The surface of ribosomal protein uL22 from Clostridium tetani poses a mixed chemical problem. Its exposed nonpolar groups lie among charged and polar side chains, so a binder, here a nanobody, must bury the former while leaving the latter hydrated or suitably paired. All structures and mutational effects below are inferred from computed models of the interface, not measured.

Target sequence: MEAKAIAKYVRMSPRKVGVVLDLVRGKDVNEAFAILNYTPREAAVVINKVLKSAVANAENNLELDPSRLYVAEAYACQGPTLKRYQPHAQGRAFRINKRTSHVTLVVKERE

Starting nanobody sequence: EVQLVESGGGVVQPGGSLRLSCAASGFTIGDGWAYWYRQAAGIERELIARISRRGATKYVDSVKGRFTISRDNSENTMYLQMNSLRAEDTGLYYCAKQKLDEGPYYTRYIWGQGTLVTVSS

Co-folded model of the target and the binder:
């Protein structure tokens, strides 16, 4: 049995999020939370929230024990690219393309 | 302040029984999984029993059939009934609760201070 949580439209590229996801993939959830707490990246905050949701889904919906969960899958998919214009000090506007991601975490009990 | 307080430990002969209590304050013991651990001298803490929010119970093989975990939500207290005690059950018994707080990144276990169980003739 497994539980999933997804954060959609995260305003971060999949590559940036993926670097932090790699740190927690395969870890016990308590170790994963500790890693995220000590990771000084904006992505760690988002991933922490998704992991909390996945663990809550596991406990509330499937009655799984959080103390025995591990991160079975961790990945980011490309979401829409956001288009923005930013003023420049010389009066010119620049177009800024901001990538987004859909972040997925799956937790399972260890056998 | 959140707190777990164990009681009911003591000295008992092999084959005897004890009932341990774990009183929770500052939070609800029944809002998720709760645990009993034990620690013999020189050994790491060992999970021995756990109970879910809905009352499902699980045990390690060494205590199955002899120990029973239970919970009284009206008293905010968890119990461990220990029967057919053996010398190898001697140790410090802790209750624990894992709580996912709304803190920055992760939750921690809440631990009691432990209650000593000695099984000897």
């Amino acid at each position: 049995m497994e539980a999933k949580a997804i954060a959609k439209y995260v305003r971060m590229s999949p590559r940036k999020v993926g670097v932090v996801l790699d740190l927690v993939r395969g870890k016990d959830v308590n170790e994963a939370f500790a890693i995220l707490n000590y990771t000084p990246r904006e992505a760690a905050v988002v991933i922490n929230k998704v992991l909390k949701s996945a663990v809550a889904n596991a406990e509330n919906n499937l009655e799984l024990d959080p103390s025995r969960l591990y991160v079975a899958e961790a990945y980011a998919c490309q979401g829409p690219t956001l288009k923005r214009y930013q003023p420049h000090a010389q009066g010119r506007a620049f177009r800024i393309n901001k990538r987004t991601s859909h972040v997925t975490l799956v937790v399972k009990e260890r056998e | 302040e959140v707190q777990l307080v164990e009681s009911g430990g003591g000295v008992v002969q092999p084959g005897g029984s004890l009932r341990l209590s774990c009183a929770a304050s500052g939070f609800t013991i029944g809002d998720g999984w709760a645990y009993w651990y034990r620690q013999a001298a020189g050994i790491e803490r060992e999970l021995i029993a756990r109970i879910s929010r809905r009352g499902a119970t699980k045990y390690v093989d060494s205590v199955k059939g002899r120990f029973t975990i239970s919970r009284d939500n009206s008293e905010n207290t968890m119990y461990l009934q220990m029967n057919s005690l053996r010398a190898e059950d001697t140790g410090l018994y802790y209750c624990a609760k894992q709580k996912l707080d709304e803190g920055p990144y992760y939750t921690r276990y809440i631990w009691g201070q432990g209650t000593l169980v000695t099984v000897s003739s």

Numbering is sequential along each chain and follows no antibody scheme. All mutations lie in the nanobody's binding loops, CDR1 to CDR3, and each mutant is compared with the parent sequence, the best design up to that point.

P104T replaces a CDR3 proline whose contacts are unknown, because the starting nanobody cannot be placed reliably on the target. In the parent sequence, this mutation leaves predicted binding about where it was, and it is not kept. Thr104 lies against target Asn37 and forms a backbone hydrogen bond to target Asn48, but these contacts bring no evident advantage.

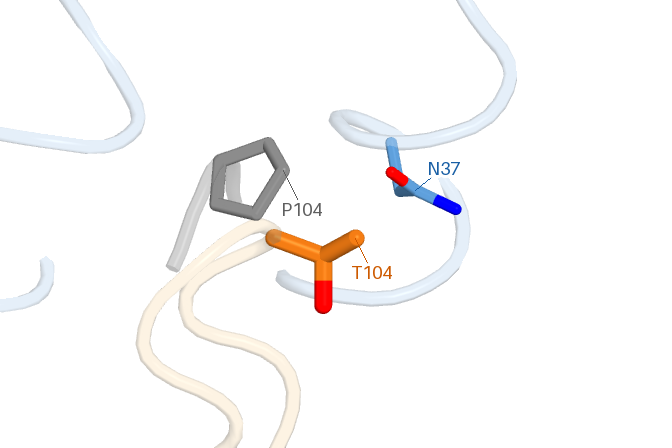
P104T beside target Asn37, with the old side chain in gray, the new one in orange and the target in blue. Here and below, any dashes link polar atoms that lie close in one sampled model; the description keeps to bonds found in a majority of the models.

W33N exchanges a CDR1 tryptophan, also without assignable contacts, for a small amide. Predicted affinity stands below that of the parent sequence. The mutant has no dependable pose either, so the loss of useful aromatic surface is only a possible cause.

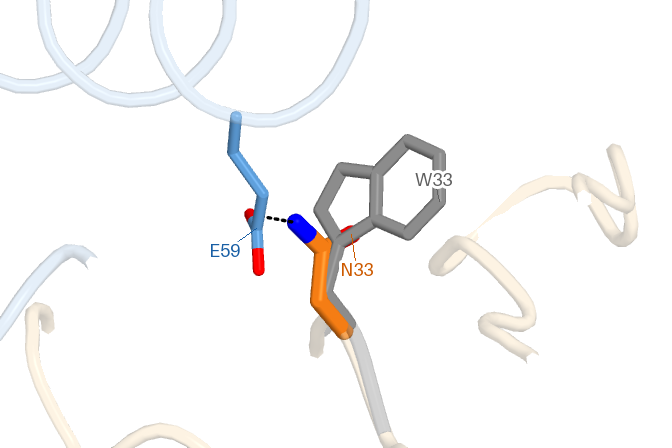
W33N near target Glu59, with the old binder overlaid on the new pose.

R50H/R54N/Y109Q replaces two CDR2 arginines and a CDR3 tyrosine, none with defined partners. In this variant, the modelled interaction with the target is weakened. Its placement remains uncertain, and the effect of removing positive charge cannot be separated from that of removing the tyrosine ring.

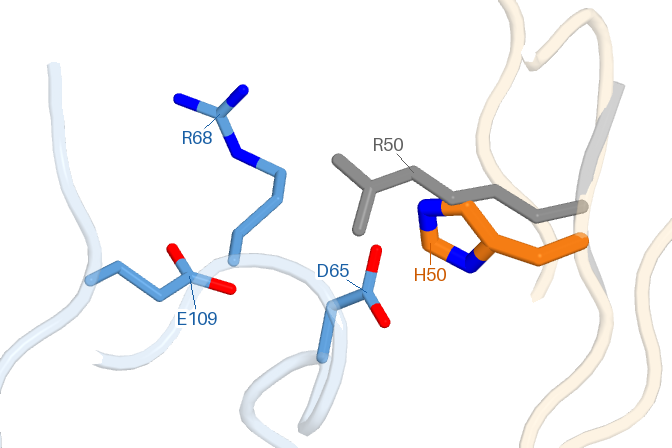
R50H with target Asp65, Arg68 and Glu109.

W33L substitutes a branched aliphatic side chain for the unplaced CDR1 tryptophan. Introduced into the parent sequence, it shifts predicted binding unfavorably. No reliable contacts emerge, but with both leucine and asparagine falling short, the size or shape of the indole may matter more than hydrophobicity alone.

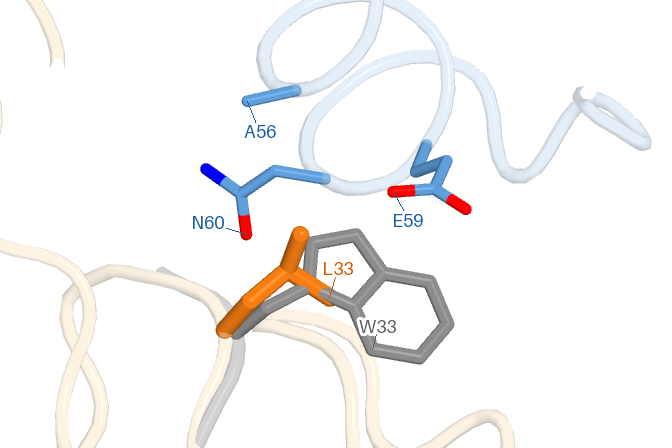
W33L near target Ala56, Glu59 and Asn60, with the old binder overlaid on the new pose.

W33N/Q98Y/Y106V combines the CDR1 asparagine with one ring added and another removed in CDR3, all at positions with unresolved contacts. Expected affinity falls below that of the parent sequence. The pose is again indefinite, and although the result agrees with W33N alone, the share of the CDR3 mutations is unknown.

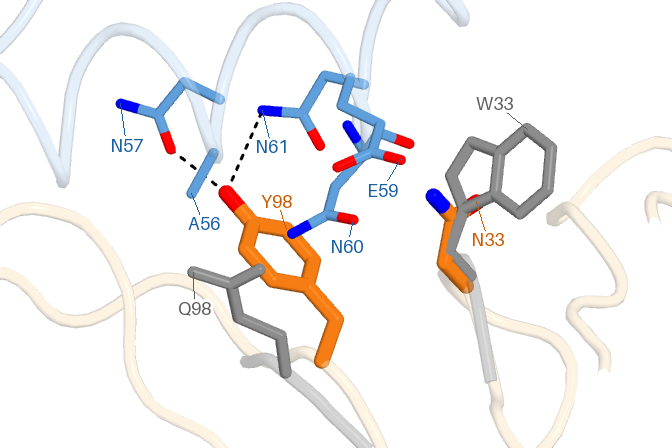
W33N/Q98Y near target Ala56, Asn57, Glu59, Asn60 and Asn61, with the old binder overlaid on the new pose.

Y106T shrinks a CDR3 tyrosine with no established partner while retaining a hydroxyl. The predicted interaction is roughly preserved, and the parent sequence is unchanged. Thr106 cannot be located on the target, but the ring appears dispensable in this background.

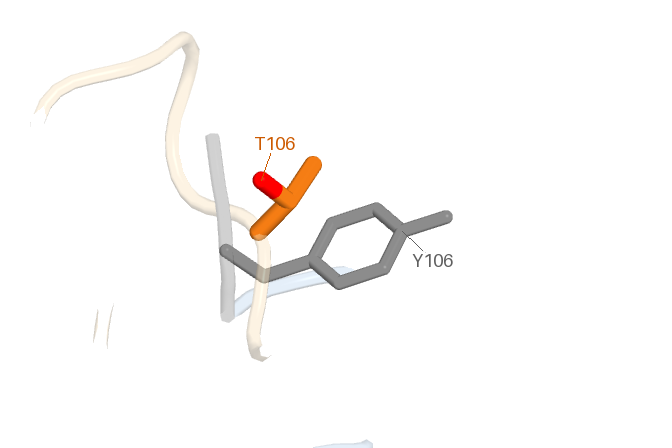
Y106T, with the old binder overlaid on the new pose and no target residue near enough to draw.

Y106F makes the complementary change to the same tyrosine, keeping the ring and deleting the hydroxyl. It leaves computed binding essentially where it was and is not carried forward. The complex stays poorly defined, and the hydroxyl seems no more necessary here than the ring.

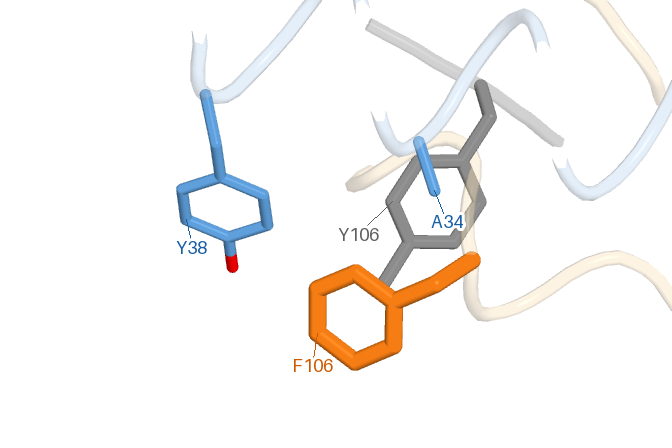
Y106F near target Ala34 and Tyr38, with the old binder overlaid on the new pose.

L100F enlarges a CDR3 leucine whose contacts are undetermined. Predicted affinity after this mutation is lower than that of the parent sequence. The rigid ring may fit the loop less well, but there is no trustworthy pose to explain the result.

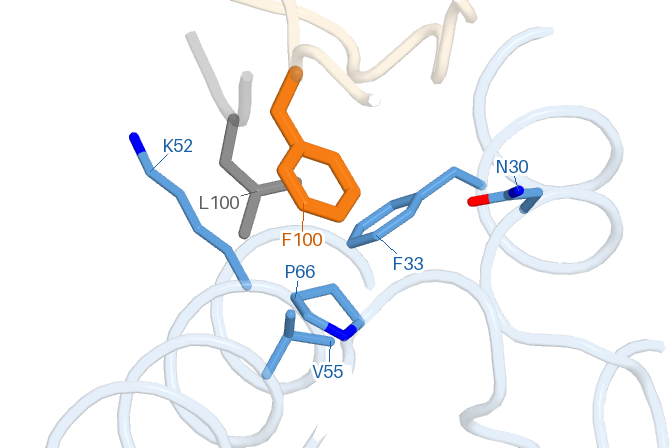
L100F with target Asn30, Phe33, Lys52, Val55 and Pro66.

Y35R puts a flexible cation in place of a CDR1 tyrosine, likewise without known partners. In this variant, the interaction is predicted to weaken. Arg35 has no assignable contacts, so a preference for the flat, neutral phenol is a tentative inference.

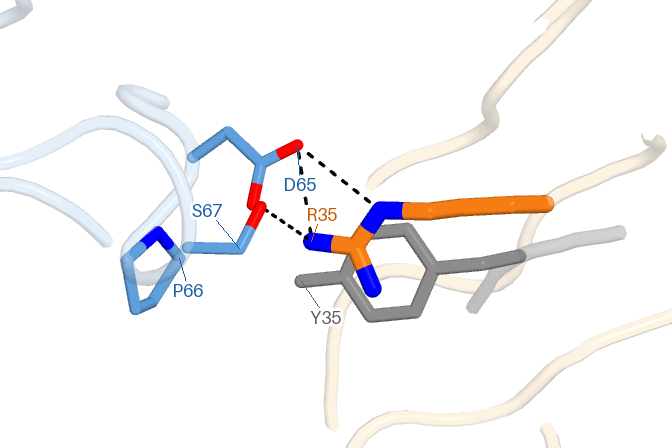
Y35R with target Asp65, Pro66 and Ser67.

T107F replaces a small, polar CDR3 residue, whose contacts are also unresolved, with a phenylalanine. Placed in the parent sequence, it produces a large favorable shift in predicted binding and is carried forward. The nanobody now adopts a defined pose, in which Phe107 rests against target Asn30, Pro66 and Ser67 and its backbone hydrogen-bonds to that asparagine. The ring probably anchors the loop by covering nonpolar surface, for which proline is a well-suited partner.

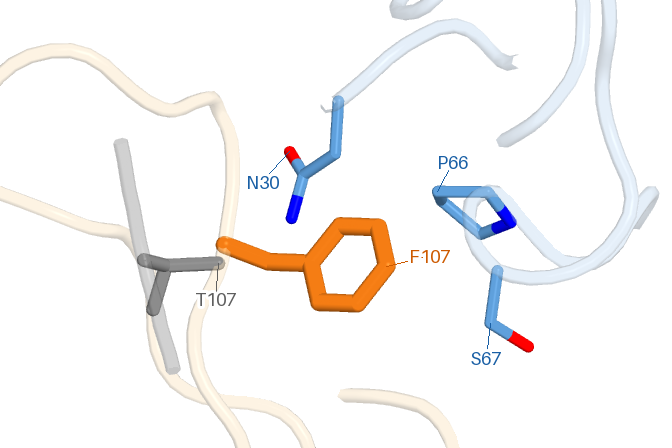
T107F with target Asn30, Pro66 and Ser67, with the old binder overlaid on the new pose.

A56L/Q98L/Y109H alters CDR2 and CDR3 together. In the parent sequence, Ala56 grazes target Glu63, Gln98 hydrogen-bonds to target Asp65 and lies against target Pro66, and Tyr109 hydrogen-bonds to target Ser67. Predicted affinity stands above that of the parent sequence, and all three mutations are kept.

Binder Leu56 now packs against target Glu63, while binder Leu98 covers target Pro66 and Ser67 and binder His109 only brushes that serine. Binder Trp33 and Arg50 gain packing on target Pro66 and Asp65, respectively, whereas binder Pro104 and Tyr106 lose theirs on target Asn37 and Val55. Added nonpolar contact plausibly outweighs the lost hydrogen bonds, although no single mutation can be credited.

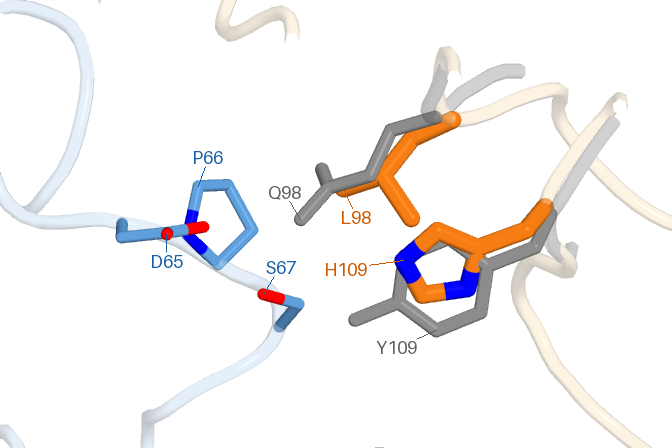
Q98L/Y109H with target Asp65, Pro66 and Ser67.

G32S/W33I/Y106F changes CDR1 and CDR3. Binder Gly32 just reaches target Glu59, and Trp33 beside it spans target Glu59, Glu63, Leu64, Asp65 and Pro66, hydrogen-bonding to the Leu64 backbone. Binder Tyr106 lies against target Phe33 and Lys52, with a backbone hydrogen bond to target Asn30. In this variant, the modelled interaction is greatly weakened.

Ser32 makes no consistent contact and Ile33 retains only target Asp65, while Phe106 preserves the tyrosine's contacts. New salt bridges from binder Arg53, Arg54 and Lys58 to target Glu59, Glu63 and Glu109, respectively, do not compensate. The contacts point toward loss of the indole, though this mutant does not isolate it.

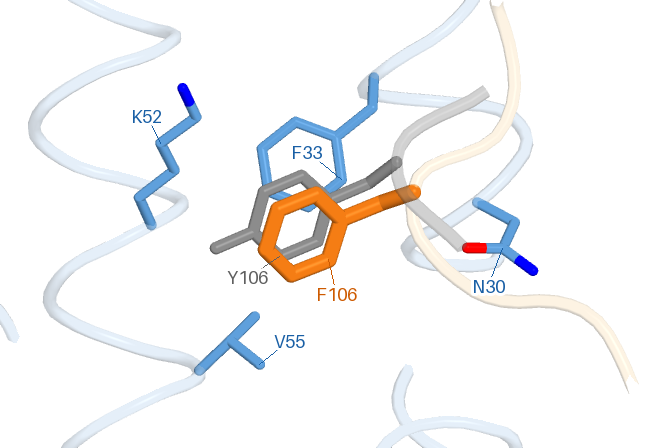
Y106F with target Asn30, Phe33, Lys52 and Val55.

L98Q/Y106F/F107T restores two starting CDR3 residues and removes the hydroxyl of the tyrosine that contacts target Phe33 and Lys52. In the parent sequence, Leu98 and Phe107 both cover target Pro66 and Ser67, and Phe107 also reaches target Val29 and Asn30. Together the mutations shift predicted binding unfavorably.

Gln98 touches only target Pro66. Thr107 still contacts target Asn30, Pro66 and Ser67 but loses Val29, and Phe106 settles on target Phe33 and Val55 without its backbone hydrogen bond. Binder Glu102 gains a salt bridge to target Lys52, while binder Pro104 loses its contacts with target Ala34 and Tyr38. Reduced nonpolar burial is a likely cause, consistent with the earlier effect of T107F alone.

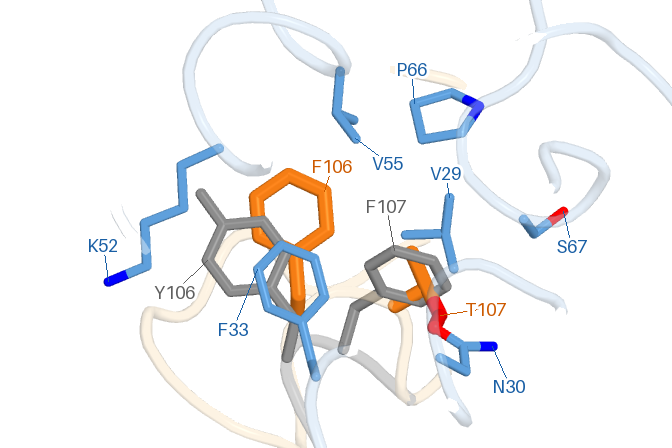
Y106F/F107T with target Val29, Asn30, Phe33, Lys52, Val55, Pro66 and Ser67.

W33I alone replaces the CDR1 indole that covers target Glu59 and Glu63 through Pro66. Computed affinity stands far below that of the parent sequence. Ile33 again reaches only target Asp65, and the hydrogen bond to the target Leu64 backbone disappears. Binder Arg50 loses packing on target Arg68, binder Phe107 trades target Ser67 for Val55, and binder Arg54 gains a salt bridge to target Glu63. This mutation is thus sufficient for a large loss, probably because isoleucine offers neither a broad face nor a side-chain hydrogen-bond donor.

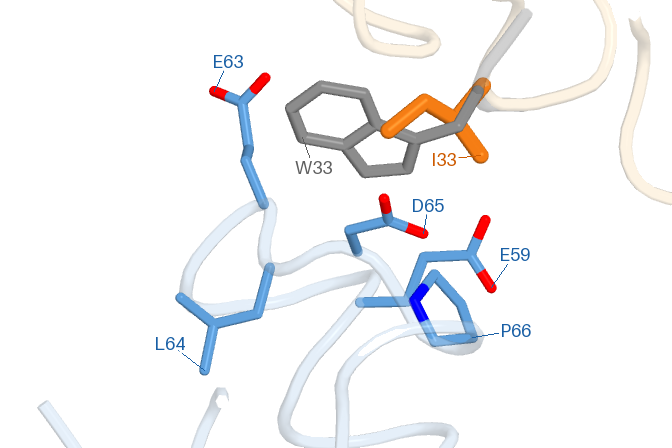
W33I with target Glu59, Glu63, Leu64, Asp65 and Pro66.

P104T recurs in the current parent sequence, where the CDR3 proline rests on target Tyr38 and its backbone hydrogen-bonds to target Asn37 and the target Ala34 backbone. The predicted interaction is slightly strengthened, and the mutation is kept. Thr104 retains only the bond to target Asn37, so its own contacts do not explain the gain. However, binder Tyr105 moves from target Asn30 and Ala34 to Phe33 and Lys52, and binder Tyr106 picks up target Ala34, while binder Arg50 loses packing on target Asp65. Releasing the proline's constraint may let the tyrosines settle better, a benefit that could depend on an anchored loop, since the same mutation is neutral in the starting sequence.

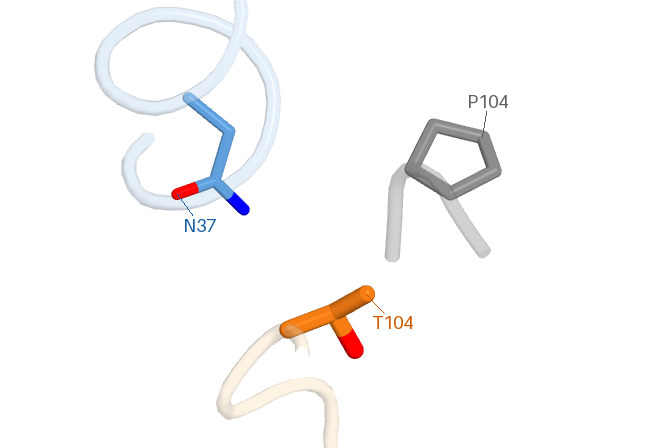
P104T beside target Asn37, with the old binder overlaid on the new pose.

The best design overall carries A56L/Q98L/P104T/T107F/Y109H. Its predicted binding is far better than that of the starting nanobody, and its interface is modelled with moderate confidence.

Final nanobody sequence: EVQLVESGGGVVQPGGSLRLSCAASGFTIGDGWAYWYRQAAGIERELIARISRRGLTKYVDSVKGRFTISRDNSENTMYLQMNSLRAEDTGLYYCAKLKLDEGTYYFRHIWGQGTLVTVSS

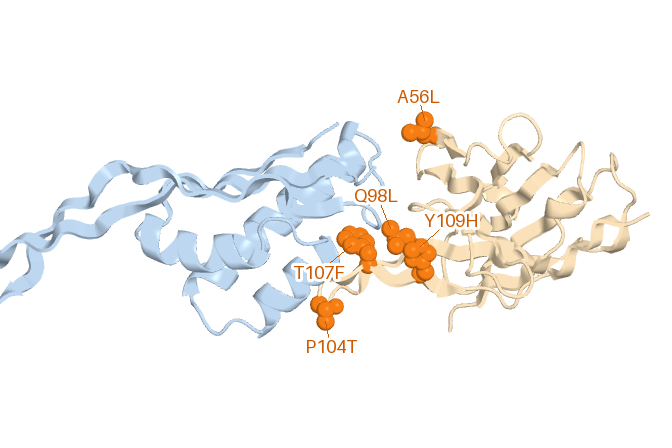
The final complex, with the target in pale blue, the nanobody in pale orange and the mutated side chains as orange spheres.

The predictions favor two aromatic anchors on the binder. Trp33 lies along target Glu63, Leu64 and Asp65 and hydrogen-bonds to the Leu64 backbone, while Phe107 covers target Val29, Val55 and Pro66 and bonds through its backbone to target Asn30. Binder leucines 56 and 98, favored as a set with His109, extend the packing over target Glu63, Pro66 and Ser67.

Polar partners surround these anchors. Binder Tyr35 hydrogen-bonds to target Asp65 and Ser67, and binder Ser52 and Arg54 do so to target Glu63 and the Asn60 backbone, respectively. Binder Arg50 forms salt bridges with target Asp65 and Glu109, despite the nearby like charge of target Arg68. In CDR3, Tyr105 and Tyr106 cover target Phe33, and threonine is marginally preferred to proline at 104 in the improved background.

The predictions argue most clearly against smaller side chains at binder position 33, even when new salt bridges form elsewhere, and against threonine at 107. With less structural support, they also disfavor Y35R, L100F and the combination R50H/R54N/Y109Q.